User: My target is a dehalogenase-like hydrolase from Leptospira: MSGVLFAFDLMDTLIKDPFHSALYKMLPNESREKFIQGRERNAFIEFEKGQIEEDEFLERFYLPEYRNGGLPDPKKIKDFMFSKIRLIPETVEIVKLLKANGNKIVLASNYSVWYKELQKFTEMQEVFSQFDQLYFSCELGVRKPAEEYFQWIQTDYPGMRYVLIDDNATNVEAAGYIGWDTFQFDPKKPSQLGEFFRDQFPNYL

The starting nanobody is: QVQLQESGGGLVQAGGSLRLSCAASGNIDDLGIMGWYRQAPGKEREFVAAISDDGRTRYADSVKGRFTISRDNAKNTVYLQMNSLKPEDTAVYYCASLANGYWGQGTQVTVSS

How does it sit?

Advisor: All structures and binding outcomes here are computed, not measured. Numbering runs sequentially along each chain, without an antibody scheme.

The binder lies against the target's helix from Glu148 to Asp156. In CDR1, Ile33 touches target Gln151 and Trp152. In CDR2, Ser52 and Arg56 meet target Glu148, while Arg58 reaches Trp152 and Asp156. In CDR3, Leu98 rests on target Thr155 and Pro158, and Ala99 on Gln151. Framework Tyr37 and Phe47 also contact target Thr155.

User: True or false: Ile33Thr strengthens binding.

Advisor: False; predicted binding gets far weaker, with no reliable pose. Ile33 packs against target Gln151 and Trp152, and its backbone hydrogen-bonds to Gln151. Threonine's hydroxyl probably suits that sheltered spot poorly.

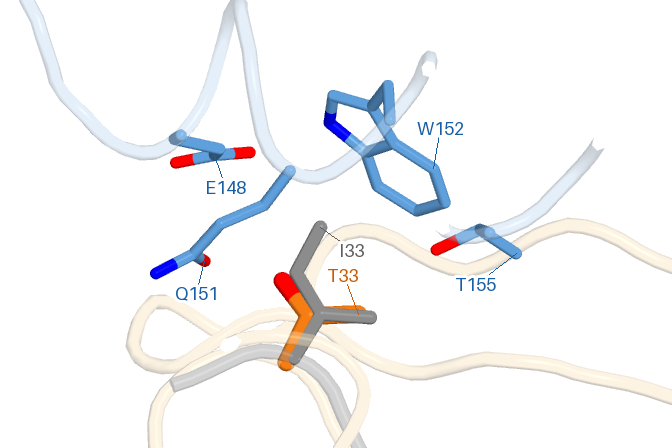
Ile33Thr, with the old side chain gray, the new one orange, and target residues including Gln151 and Trp152 blue. Dashes in these pictures mark polar contacts in a single prediction; the discussion ignores those that don't recur across predictions.

User: True or false: with Ser52Arg, the binder no longer binds as well as the starting design.

Advisor: True, it is predicted to bind far less well. Ser52 hydrogen-bonds to target Glu148. Arginine offers a complementary charge, yet no convincing complex forms, perhaps because it is too bulky.

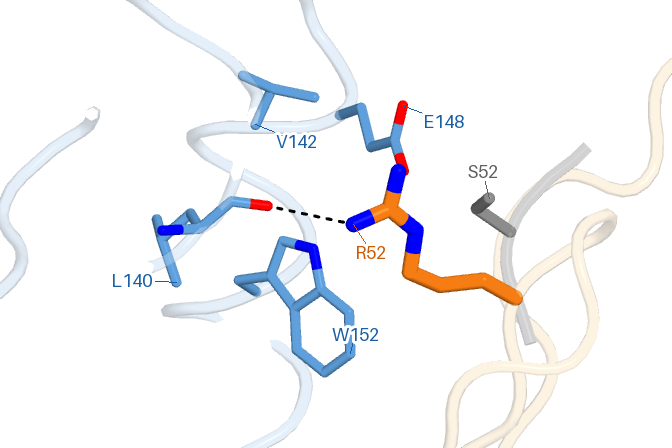
Ser52Arg near target Val142, Glu148 and Trp152.

User: I'm worried Arg58Ser might wreck binding. Should I be?

Advisor: Yes, binding is predicted to worsen sharply, and the pose becomes uncertain. Arg58 lies against target Trp152 and forms a salt bridge with Asp156. Short, neutral serine can presumably replace neither contact.

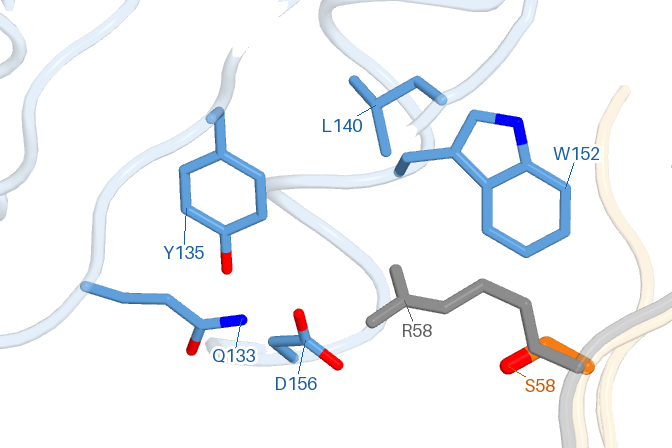
Arg58Ser near target Trp152 and Asp156.

User: Would you expect Arg58Lys to loosen the binder's hold?

Advisor: No, the modelled hold tightens, making this the running best. Lysine keeps both the Trp152 packing and the Asp156 salt bridge. A long, positive side chain seems to fit, though these contacts don't explain lysine's advantage.

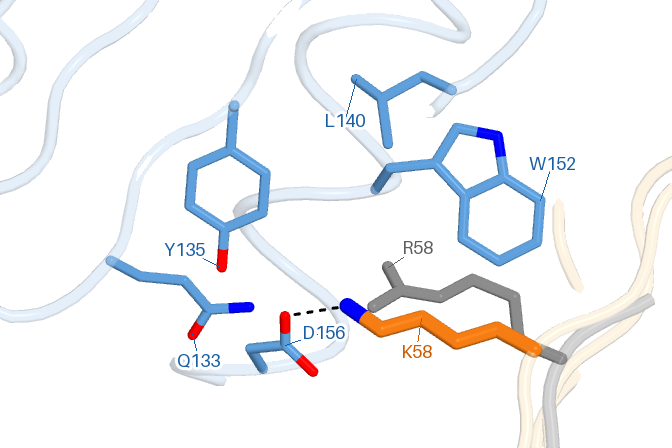
Arg58Lys near target Trp152 and Asp156.

User: True or false: Ser52Asn + Lys58Arg + Leu98Glu strengthens binding.

Advisor: False; predicted binding is much weaker, without a dependable pose. The trial undoes the lysine gain, alters the hydrogen-bond partner of target Glu148, and puts a charge where leucine packs against target Thr155. Their separate costs are unknown.

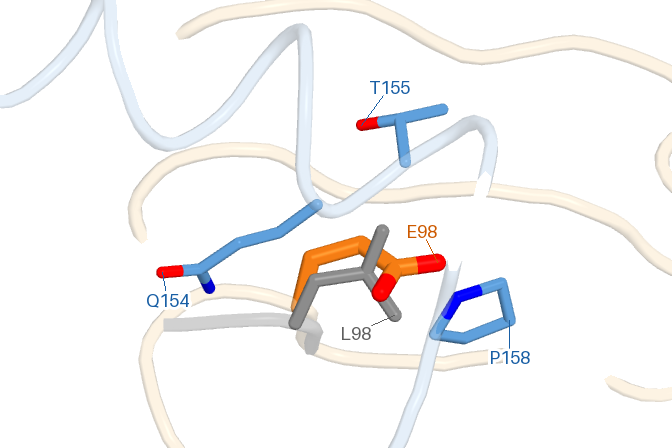
Leu98Glu near target Gln154, Thr155 and Pro158.

User: True or false: with Ile33Val + Lys58Arg + Leu98Tyr, it no longer binds as well as the running best.

Advisor: True, it is expected to bind far less well, with no settled placement. Valine trims the side chain against target Glu148, Gln151 and Trp152, arginine returns beside Asp156, and tyrosine brings bulk and a hydroxyl toward Thr155. No single mutation can be blamed.

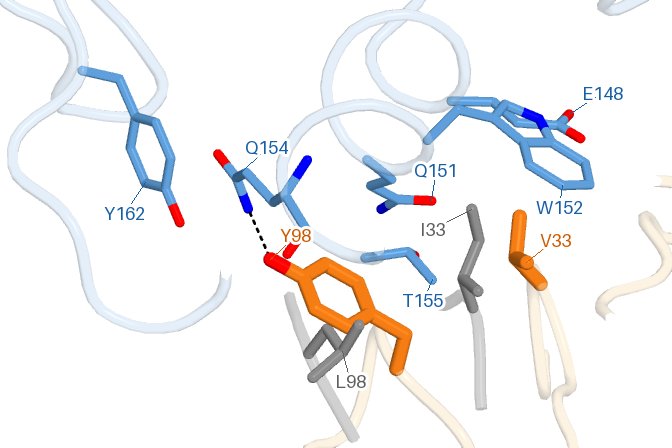
Ile33Val and Leu98Tyr near target Gln151, Trp152 and Thr155.

User: Should I worry that Ile33Val + Arg56Gln + Thr57Asp might wreck binding?

Advisor: Yes, predicted binding drops steeply and no trustworthy pose remains. Arg56 touches target Val142 and forms a salt bridge with Glu148, which glutamine cannot do. Thr57 only grazes target Trp152, but aspartate adds negative charge near an acidic patch. Either could contribute, as could valine.

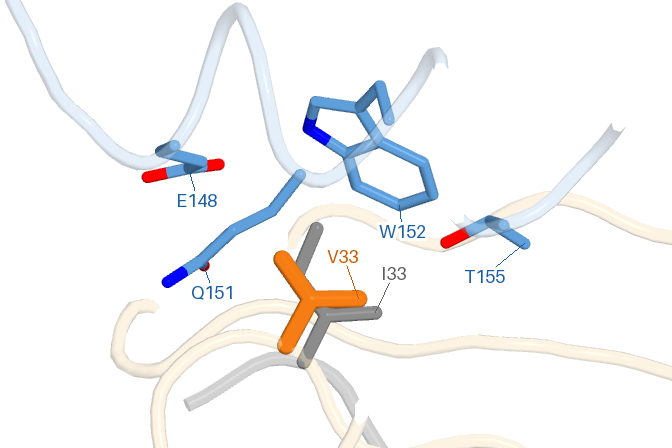
Ile33Val near target Glu148, Gln151 and Trp152.

User: Would you expect Arg56Glu + Lys58Ser + Leu98Ile to loosen the hold?

Advisor: Yes, the modelled hold loosens greatly, leaving the placement unclear. The salt bridges to target Glu148 and Asp156 both lose their positive partners, and Glu56 probably repels Glu148. Any effect of isoleucine beside target Thr155 is obscured.

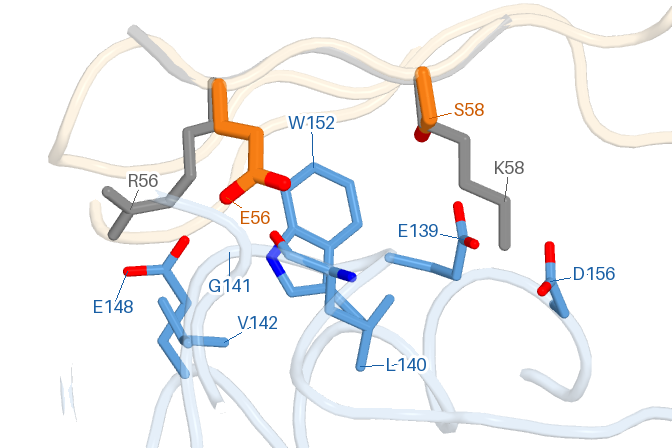
Arg56Glu and Lys58Ser near target Glu148, Trp152 and Asp156.

User: True or false: Ile33Val alone strengthens binding.

Advisor: True, predicted binding improves greatly, and Val33 joins Lys58 in the running best. Valine gives up touching target Glu148 but keeps the Gln151 and Trp152 packing and the backbone hydrogen bond. Meanwhile, binder Ser52 packs against Glu148, Lys58 hydrogen-bonds to Thr155, and Leu98 reaches Gln151.

The smaller hydrophobic side chain may let the surfaces settle closer. The earlier losses with valine therefore probably came from its companion mutations.

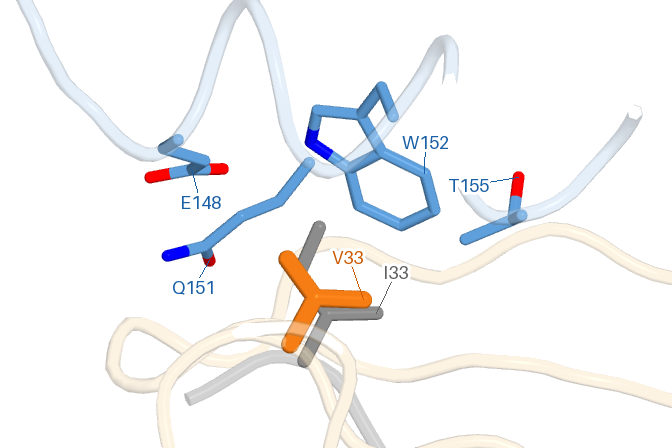
Ile33Val near target Gln151, Trp152 and Thr155.

User: True or false: with Gly32Leu + Val33Thr + Ala50Pro, it no longer binds as well as the running best.

Advisor: True, predicted binding is far poorer, with no credible pose. Gly32 only brushes target Gln151, while Val33 and Ala50 pack against Trp152. Threonine already fared badly at 33, and leucine's bulk or proline's rigid backbone may add strain.

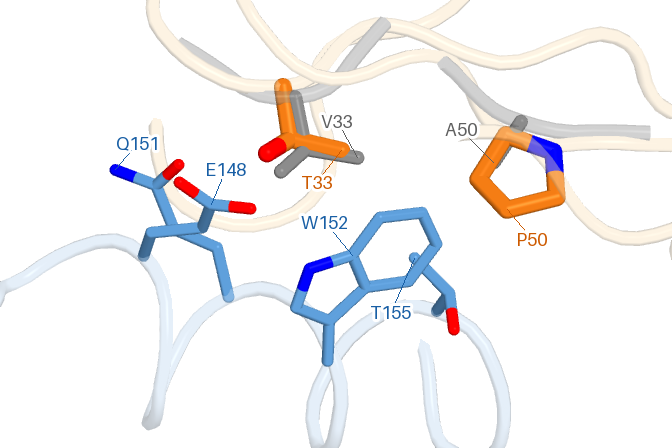
Val33Thr and Ala50Pro near target Gln151 and Trp152.

User: I'm worried Arg56Lys might wreck binding. Should I be?

Advisor: No, it seems to leave predicted binding about the same, so Arg56 stays. Lysine keeps the salt bridge to target Glu148, trading Val142 contact for Trp152 packing and a hydrogen bond to Leu140's backbone. Binder Ser52 gains Trp152 contact but loses its Glu148 hydrogen bond. These exchanges apparently balance.

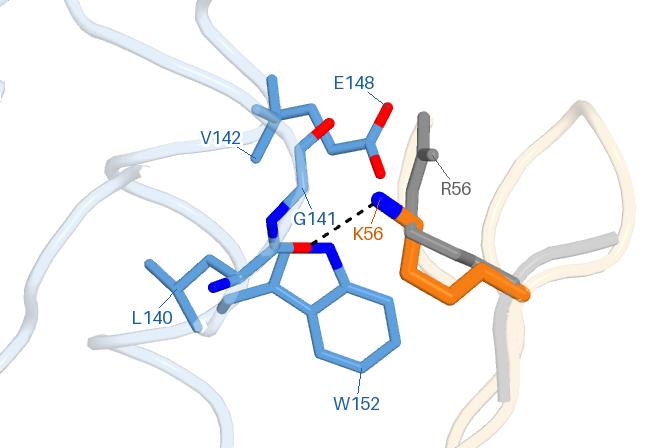
Arg56Lys near target Leu140, Val142, Glu148 and Trp152.

User: Would you expect Leu98Ser to loosen the hold?

Advisor: Yes, the computed hold loosens drastically and the pose is unresolved. Leu98 now covers target Gln151, Gln154 and Thr155, with a backbone hydrogen bond to Gln154. Serine probably leaves too much of that surface uncovered.

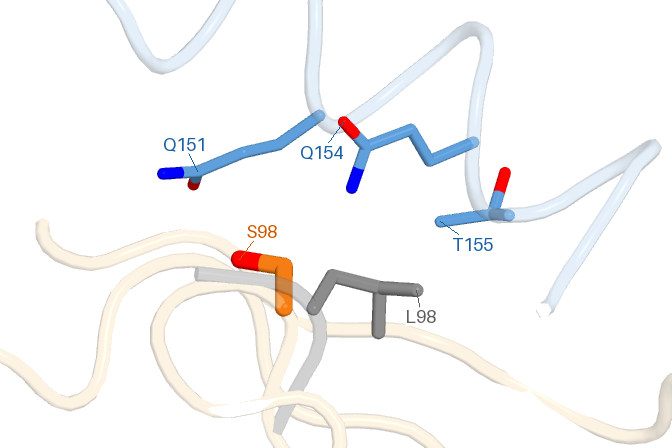
Leu98Ser near target Gln151, Gln154 and Thr155.

User: True or false: Leu98Asn strengthens binding.

Advisor: False; predicted binding gets far weaker, again without a firm pose. Asparagine is close to leucine in size, which suggests that lying against target Gln151, Gln154 and Thr155 also takes a nonpolar surface.

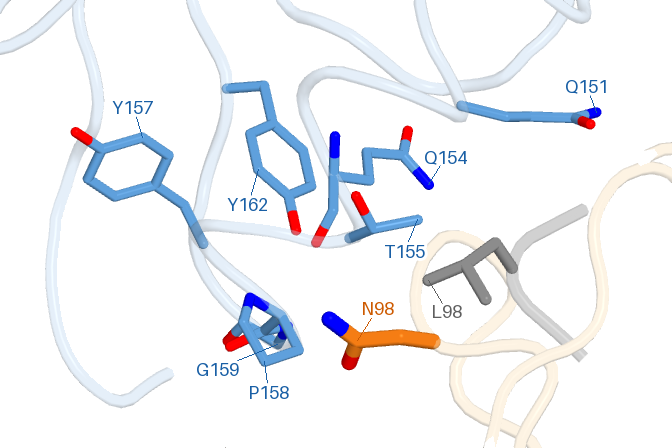
Leu98Asn near target Gln151, Gln154, Thr155 and Pro158.

User: True or false: with Leu98Phe + Ala99Pro + Gly101Asn, it no longer binds as well as the running best.

Advisor: False; it is predicted to bind better, and all three mutations enter the running best. Phe98 keeps leucine's packing partners and adds target Pro158. Where Ala99 only skimmed target Gln151, Pro99 packs against it and Ile178, and the backbone hydrogen bond to Gln154 shifts from binder position 98 to 99.

Asn101 lightly touches target Pro158 and Gly159, where glycine had no steady contact. Binder Asp30 also no longer sits close to the similarly charged target Glu147. Broader packing plausibly helps, but the credit can't be divided.

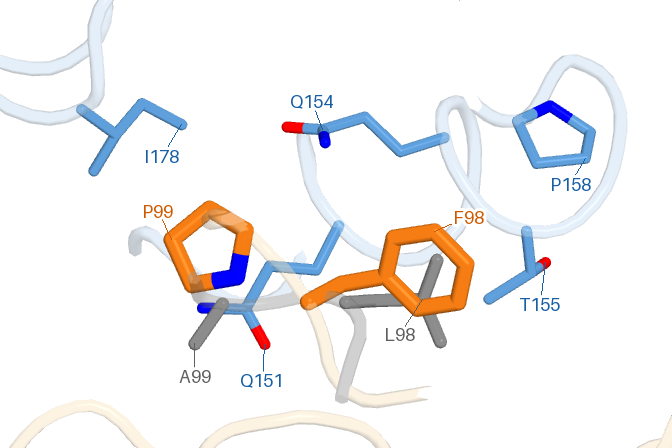
Leu98Phe and Ala99Pro near target Gln151, Gln154, Pro158 and Ile178.

User: Should I worry that Asp53Tyr might wreck binding?

Advisor: No, predicted binding is essentially unchanged, and Asp53 stays. Tyrosine removes a negative charge near target Glu148 but makes no lasting contact itself, while binder Ser52 gains contact with Trp152. That repulsion apparently costs little.

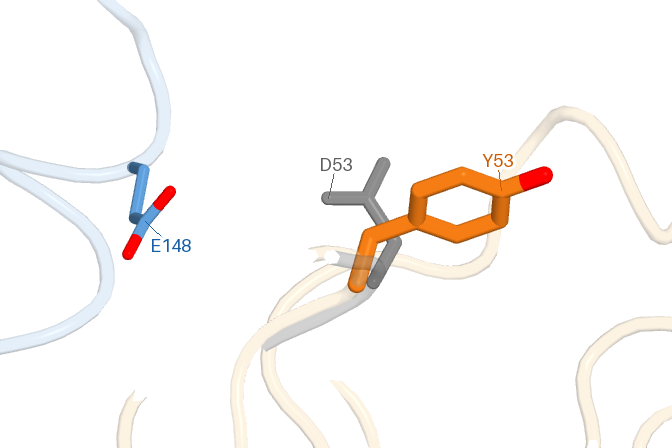
Asp53Tyr near target Glu148.

User: Would you expect Val33Asp to loosen the hold?

Advisor: Yes, the predicted hold loosens severely, with no clear binding position. Val33 nestles against target Gln151, Trp152 and Thr155. Aspartate would probably bury a charge there, close to the acidic Glu148.

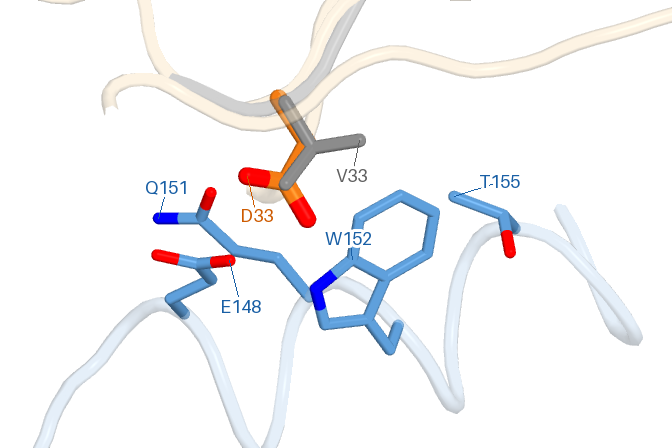
Val33Asp near target Glu148, Gln151, Trp152 and Thr155.

User: True or false: Pro99Met strengthens binding.

Advisor: False; predicted binding gets weaker, so Pro99 stays. Methionine touches target Glu147 but loses the Gln151 and Ile178 packing and the backbone hydrogen bond to Gln154. Proline's compact ring may hold the loop in a better shape.

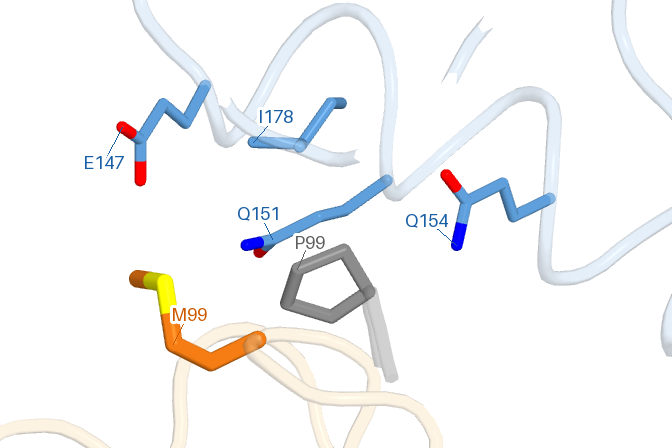
Pro99Met near target Glu147, Gln151, Gln154 and Ile178.

User: Which design comes out best overall?

Advisor: The one carrying Ile33Val + Arg58Lys + Leu98Phe + Ala99Pro + Gly101Asn: QVQLQESGGGLVQAGGSLRLSCAASGNIDDLGVMGWYRQAPGKEREFVAAISDDGRTKYADSVKGRFTISRDNAKNTVYLQMNSLKPEDTAVYYCASFPNNYWGQGTQVTVSS

It is predicted to bind far better than the start, with a confidently modelled interface.

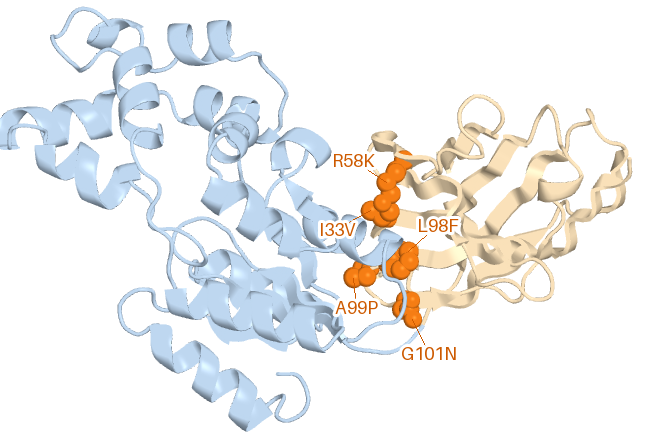
The final complex, with the target pale blue, the binder pale orange, and side chains that differ from the start as orange spheres.

User: What does this target want from a binder?

Advisor: The predictions favor nonpolar packing along its helix, with positive charges meeting the acids at either end. Binder position 33 prefers a small hydrophobic side chain, valine, against target Gln151, Trp152 and Thr155. Position 98 suits a larger one, leucine or phenylalanine, and proline at 99 reaches target Ile178. Framework Tyr37 and Trp103, never varied, pack against target Pro158.

For target Glu148, the predictions favor serine at binder position 52 and arginine or lysine at 56. For target Trp152 and Asp156, they favor lysine at 58. They argue against threonine or aspartate at 33, small polar residues at 98, arginine at 52, methionine at 99, and giving up either salt bridge.